A tyrosine in a helix near the end of the chain marks this site on CTP pyrophosphohydrolase from Eubacteriales, the target of a 70-residue minibinder. Nothing here is measured: the structures are computed, and so is the effect of each sequence change.

Target sequence, possibly one domain of the protein: MSSQALFHVTVKAVIIHEGKILLLKKVQPSADGLGVWELPGGGMEYKEGPENALIREVREETGLELASLHIAATFHVVRSNLEIVGLNYRCTPVDVAVKLSDEHETYCWVRPDELDQYVSPKIYHDILKSV

Starting binder: EEFEEEVEYENAENFRKLAQGNNSLPVRKDGKAIVVKLDEPEKYTKGFTEEEKKKVYKRVKRFKAYLASQ

That tyrosine is target Y124. Near it lie P121, H125 and L128, the acidic D113 and D116, and the hydrophobic I16, I21 and V131. Every edit is in the binder, and each mutant is compared with the working design, the best one so far.

## Mutant 1

Q: What do R62→E, F63→L and Y66→E do?

A: The mutant ranks worse and has no reliable pose. All three sit in binder helix 2. R62 hydrogen-bonds to the backbone of target D116, while F63 and Y66 cover target P121 and H125. Glutamate cannot donate that bond and is a poor substitute for a packing ring, though the blame cannot be divided.

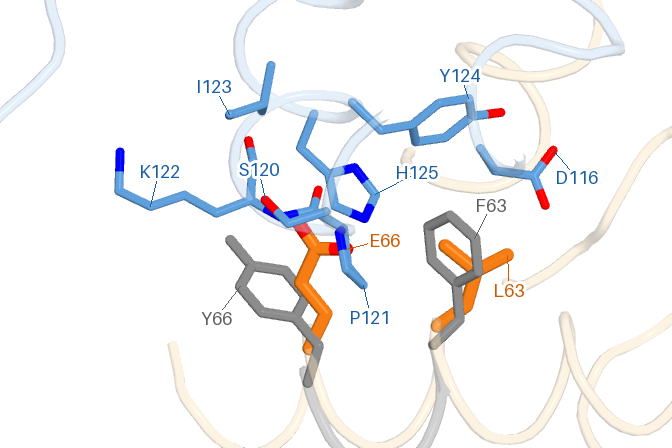
Y66→E and F63→L overlaid on the earlier pose near target P121, Y124 and H125, with old side chains gray, new ones orange and target residues blue. These views use one predicted model apiece and draw its polar contacts as dashes; only those that persist from model to model count as bonds in the text.

## Mutant 2

Q: How about L25→Y, R28→K and R59→M?

A: Predicted binding is weaker, with no dependable placement. In the working design, L25 and R28 on strand 1 meet target D116 and D113 respectively, R28 through a salt bridge. R59 in helix 2 forms a salt bridge with target D116. Methionine removes that charge, a plausible cost beside an acidic patch.

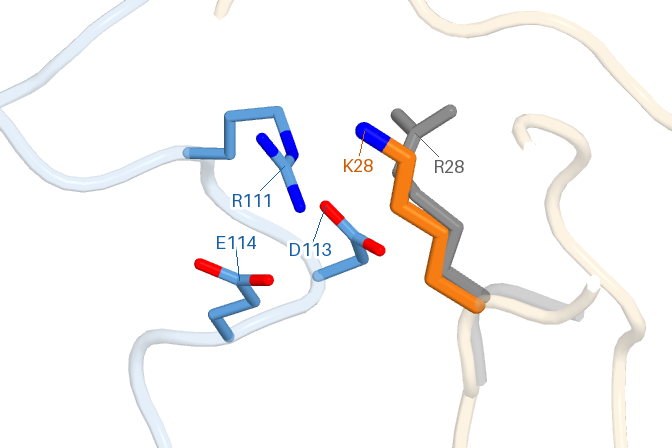
R28→K overlaid on the earlier pose, with target R111, D113 and E114.

## Mutant 3

Q: What follows from E10→H, V27→Y and R62→Y?

A: Predicted affinity decreases, and the pose is uncertain. Binder loop residue E10 has no lasting contact, and V27 on strand 1 only grazes target D113. R62 has the most to lose, since tyrosine lacks its charge and flexible reach toward the target D116 backbone.

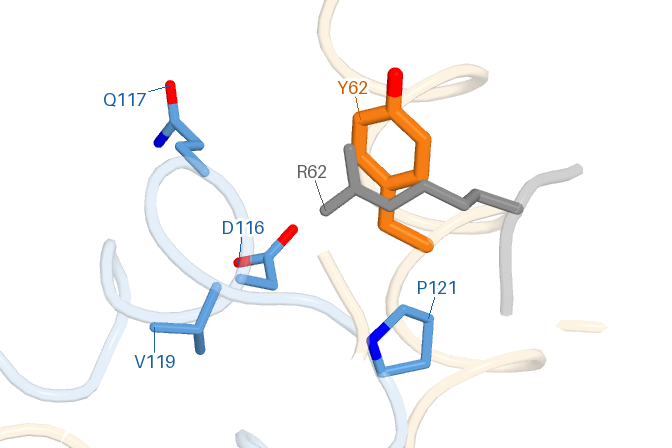
R62→Y overlaid on the earlier pose, with target D116, Q117, V119 and P121.

## Mutant 4

Q: And F15→E, R16→H and R62→Q?

A: This is a predicted loss, with no convincing pose. F15 in helix 1 lies against target P112, L115, Y124 and L128, a largely nonpolar surface where a carboxylate should be costly. R16 and R62 hydrogen-bond to the target backbone at V131 and D116, which shorter replacements may fail to reach.

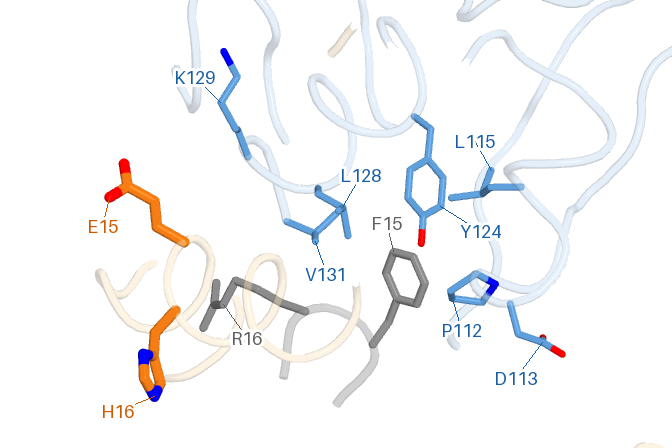
F15→E and R16→H overlaid on the earlier pose, near target P112, Y124, L128 and V131.

## Mutant 5

Q: What happens with A12→L, Q20→F and P26→I?

A: The mutant ranks far better and becomes the working design. In helix 1, L12 keeps alanine's contacts with target I16 and V131 and adds I21 and P112. F20 lies against target H125, L128 and K129, where glutamine made no steady contact. On strand 1, I26 packs against target D113, which proline only brushed.

Elsewhere, binder Y9 gains a hydrogen bond to target D113, while binder F63 leaves target D116 and P121. Fuller hydrophobic coverage probably explains the gain, but the three edits share the credit.

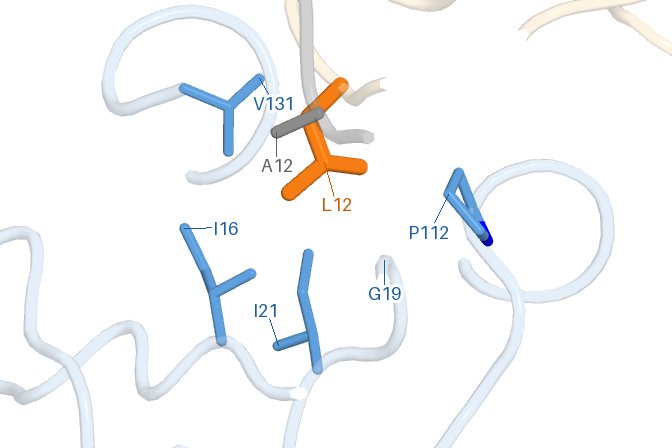
A12→L with target I16, G19, I21, P112 and V131.

## Mutant 6

Q: Where do L25→E, R62→L and L67→R lead?

A: Predicted binding is much weaker, and the binder cannot be placed with confidence. L25 and L67, the latter in helix 2, now rest on target Y124 and H125. The edits put charges at both packing positions and remove the side chain that hydrogen-bonds to the target D116 backbone. Any of these could matter.

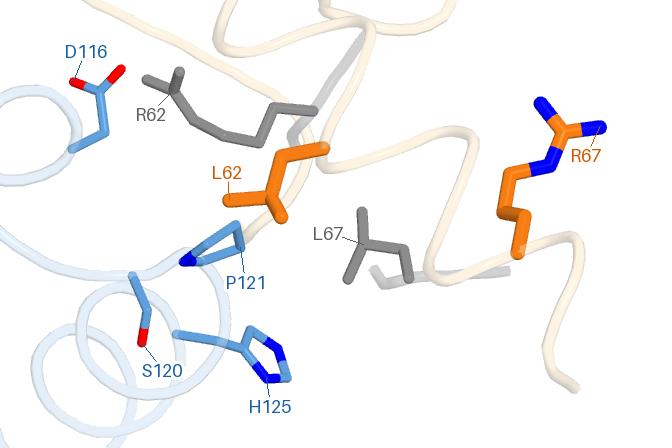
R62→L and L67→R overlaid on the earlier pose, with target D116, S120, P121 and H125.

## Mutant 7

Q: What about E10→K, N11→S and F20→A?

A: The combination is predicted to impair binding. Binder loop positions 10 and 11 stay clear of the target, while alanine at 20 gives up the ring's contacts with target H125, L128 and K129. Binder N22 picks up a hydrogen bond to target H125, but L25 and L67 lose their packing. The missing ring is the likeliest cause.

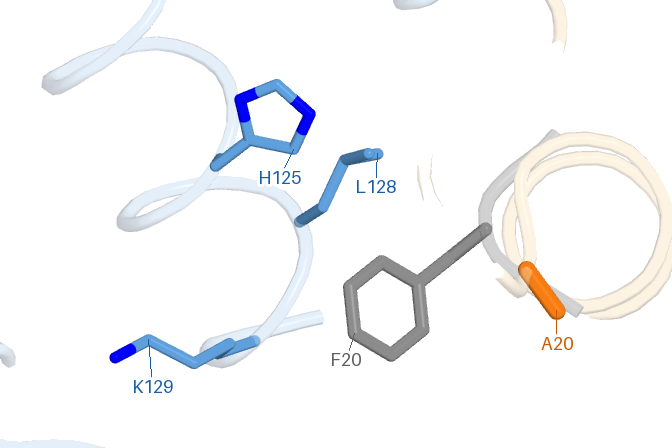
F20→A with target H125, L128 and K129.

## Mutant 8

Q: How does the design respond to N11→S and F63→L?

A: Predicted affinity increases, and both edits are carried forward. S11, like asparagine, makes no steady contact. F63 touched target Y124 and H125, whereas L63 touches P121 and Y124, so the smaller branched side chain may fit that spot better. Binder R16 also shifts its packing from target V131 to L128. F63→L was part of mutant 1 too, which suggests that the glutamates caused that loss.

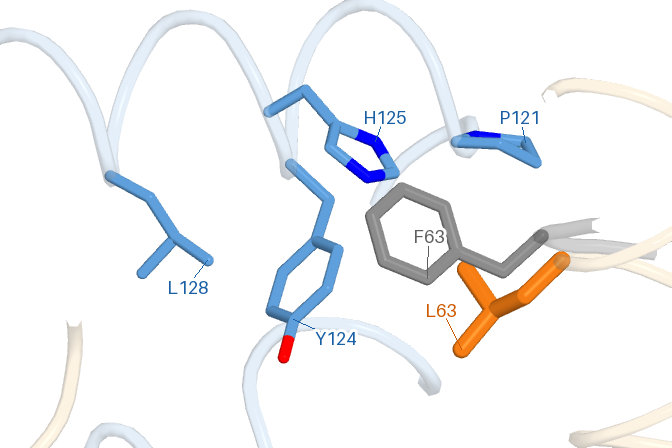
F63→L with target P121, Y124, H125 and L128.

## Mutant 9

Q: What comes of F3→E, E4→S and E40→N?

A: The ranking is about the same, so the working design stays. All three lie in binder loops and have no lasting contact with the target before or after the edits.

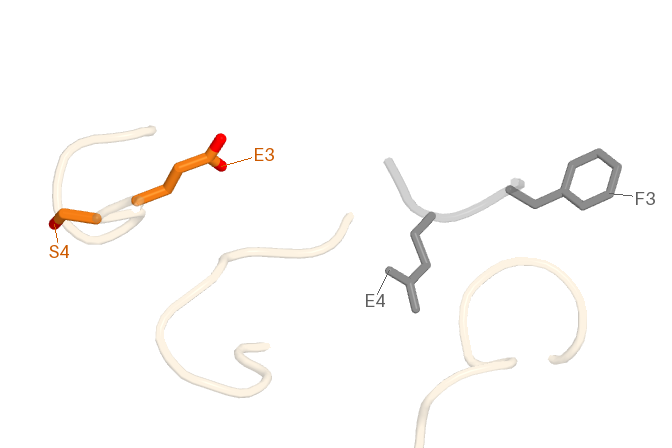
F3→E and E4→S, with the old binder overlaid on the new pose and no target residue near enough to draw.

## Mutant 10

Q: What is the effect of R16→P, Y66→F and L67→Y?

A: The result is a large predicted loss, and the pose shifts. F66 keeps tyrosine's contacts with target P121, K122 and H125, and Y67 adds a hydrogen bond to H125. P16 touches target V131 instead of L128, while binder L12, F15 and F20 lose target V131, D113 and H125 respectively. Proline lacks the backbone NH a helix uses, so distortion of helix 1 is a reasonable inference.

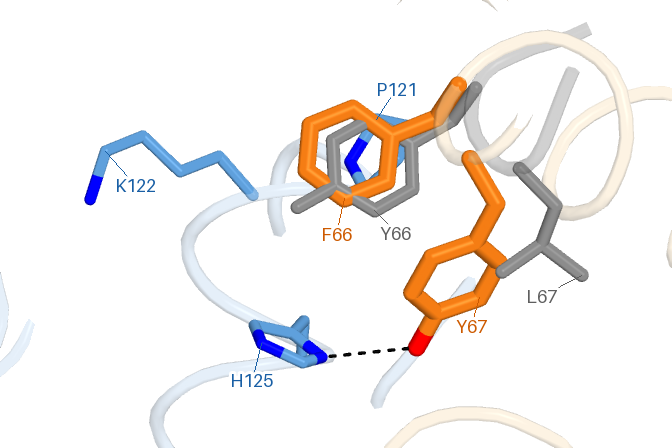
Y66→F and L67→Y with target P121, K122 and H125.

## Mutant 11

Q: And if the edits are R16→D, R62→L and Y66→W?

A: The mutant ranks far worse, without a trustworthy pose. R62 now hydrogen-bonds to the backbone of both target D116 and V119, which leucine's side chain cannot do. Aspartate is a poor replacement for R16 against target L128, and tryptophan may crowd the space beside target P121 and H125.

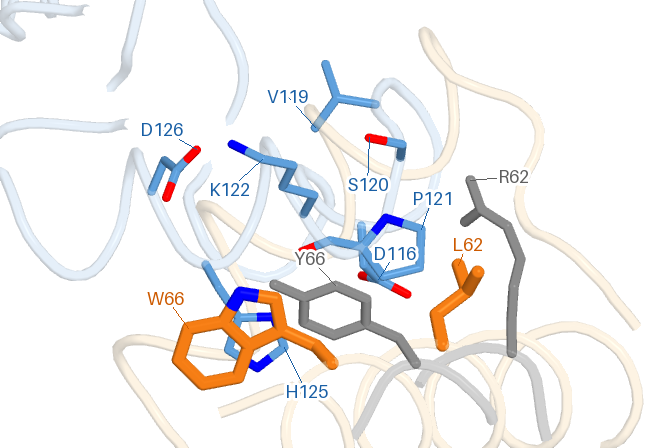
Y66→W and R62→L overlaid on the earlier pose, near target D116, V119, P121 and H125.

## Mutant 12

Q: What do S24→A and E40→N bring?

A: Predicted affinity is essentially unchanged, and neither edit is kept. Binder position 24 on strand 1 and position 40 in a loop make no steady target contact with either their old or new side chains.

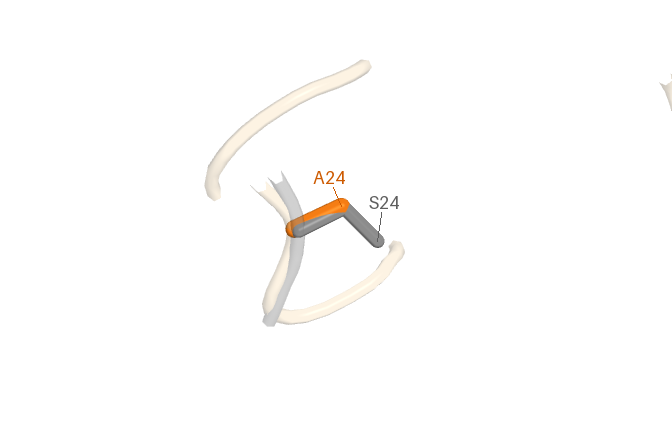
S24→A, with no target residue close enough to show.

## Mutant 13

Q: How do R28→K, R59→K and R62→I fare?

A: Predicted affinity decreases sharply, and no firm pose emerges. R28 and R59 form salt bridges with target D113 and D116, and R59 and R62 hydrogen-bond to the target backbone. Lysine keeps the charge but lacks arginine's broad hydrogen-bonding group. Because isoleucine also replaces R62, the lysines cannot be judged alone.

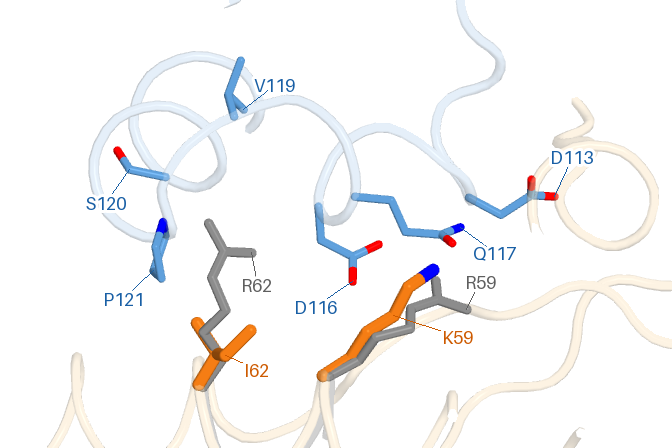
R59→K and R62→I overlaid on the earlier pose, near target D113, D116, Q117 and V119.

## Mutant 14

Q: What happens with F20→E, L25→Y and R62→E?

A: These edits are predicted to impair binding greatly, leaving the pose unresolved. The F20 ring over target H125 and L128 is gone, and position 62 turns negative beside target D116. L25 only skims D116 at this stage, so the glutamates are the more obvious suspects.

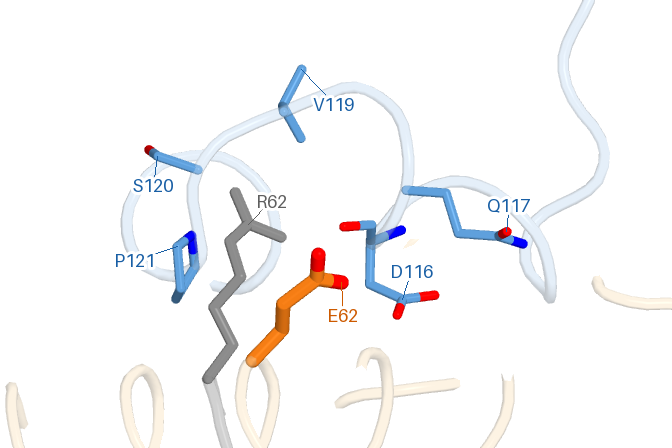
R62→E overlaid on the earlier pose, near target D116, V119 and P121.

## Mutant 15

Q: How about E4→S and E10→K?

A: Predicted binding holds about level, and the working design stays. Neither binder loop position engages the target, even with the charge at 10 reversed. This makes E10→K a less likely cause of the loss in mutant 7.

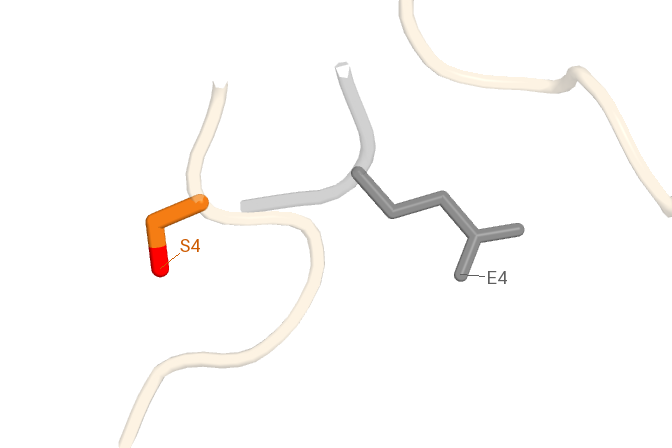
E4→S, with the old binder overlaid on the new pose and no target residue within drawing range.

## Mutant 16

Q: What do S24→A, V35→L and L67→Y do?

A: They give a predicted gain and are all kept. A24 and L35, on strands 1 and 2, make no steady target contact. Y67 packs against target H125 as leucine did, perhaps with a broader face. Binder L25 gains packing on target D116, while I26 leaves target D113. These contacts do not clearly explain the gain. L67→Y also appeared in mutant 10, so that loss more likely came from its companion edits.

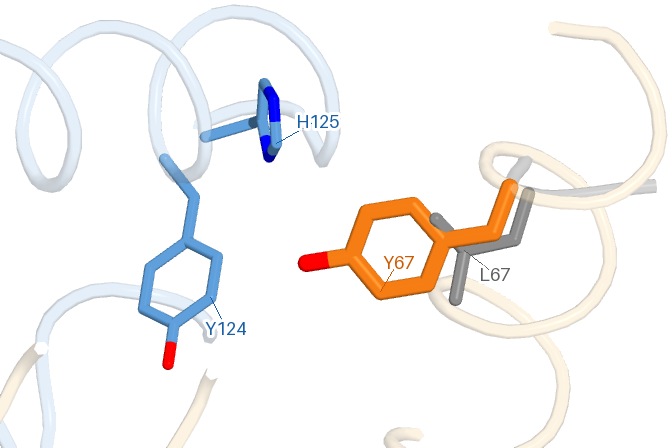
L67→Y with target Y124 and H125.

## What the target wants

Mutant 16 is the best design overall. It ranks far better than the start and has a confidently predicted interface, carrying N11→S, A12→L, Q20→F, S24→A, P26→I, V35→L, F63→L and L67→Y.

Final binder: EEFEEEVEYESLENFRKLAFGNNALIVRKDGKAILVKLDEPEKYTKGFTEEEKKKVYKRVKRLKAYYASQ

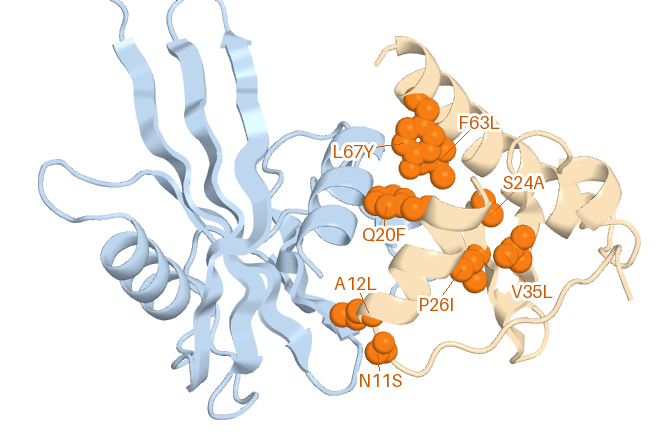
The final complex, with the target pale blue, the binder pale orange and side chains that differ from the start as orange spheres.

The predictions favor substantial hydrophobic side chains on binder helix 1: leucine at 12 against target I16, I21 and V131, and phenylalanines at 15 and 20 around target L128. Binder R16 adds packing and a hydrogen bond to the target V131 backbone. On helix 2, they favor leucine at 63 against target P121 and Y124, with tyrosines at 66 and 67 beside target H125.

Around target D113 and D116, the predictions favor keeping binder arginines 28, 59 and 62 for salt bridges and backbone hydrogen bonds, supported by Y9 and L25. Every mutant that replaces R62 ranks worse, although each carries other edits too.

With the same caution, the predictions argue against acidic residues at the packing positions, proline at 16 and alanine at 20. Binder loop positions 3, 4, 10 and 40 appear to tolerate the changes tried.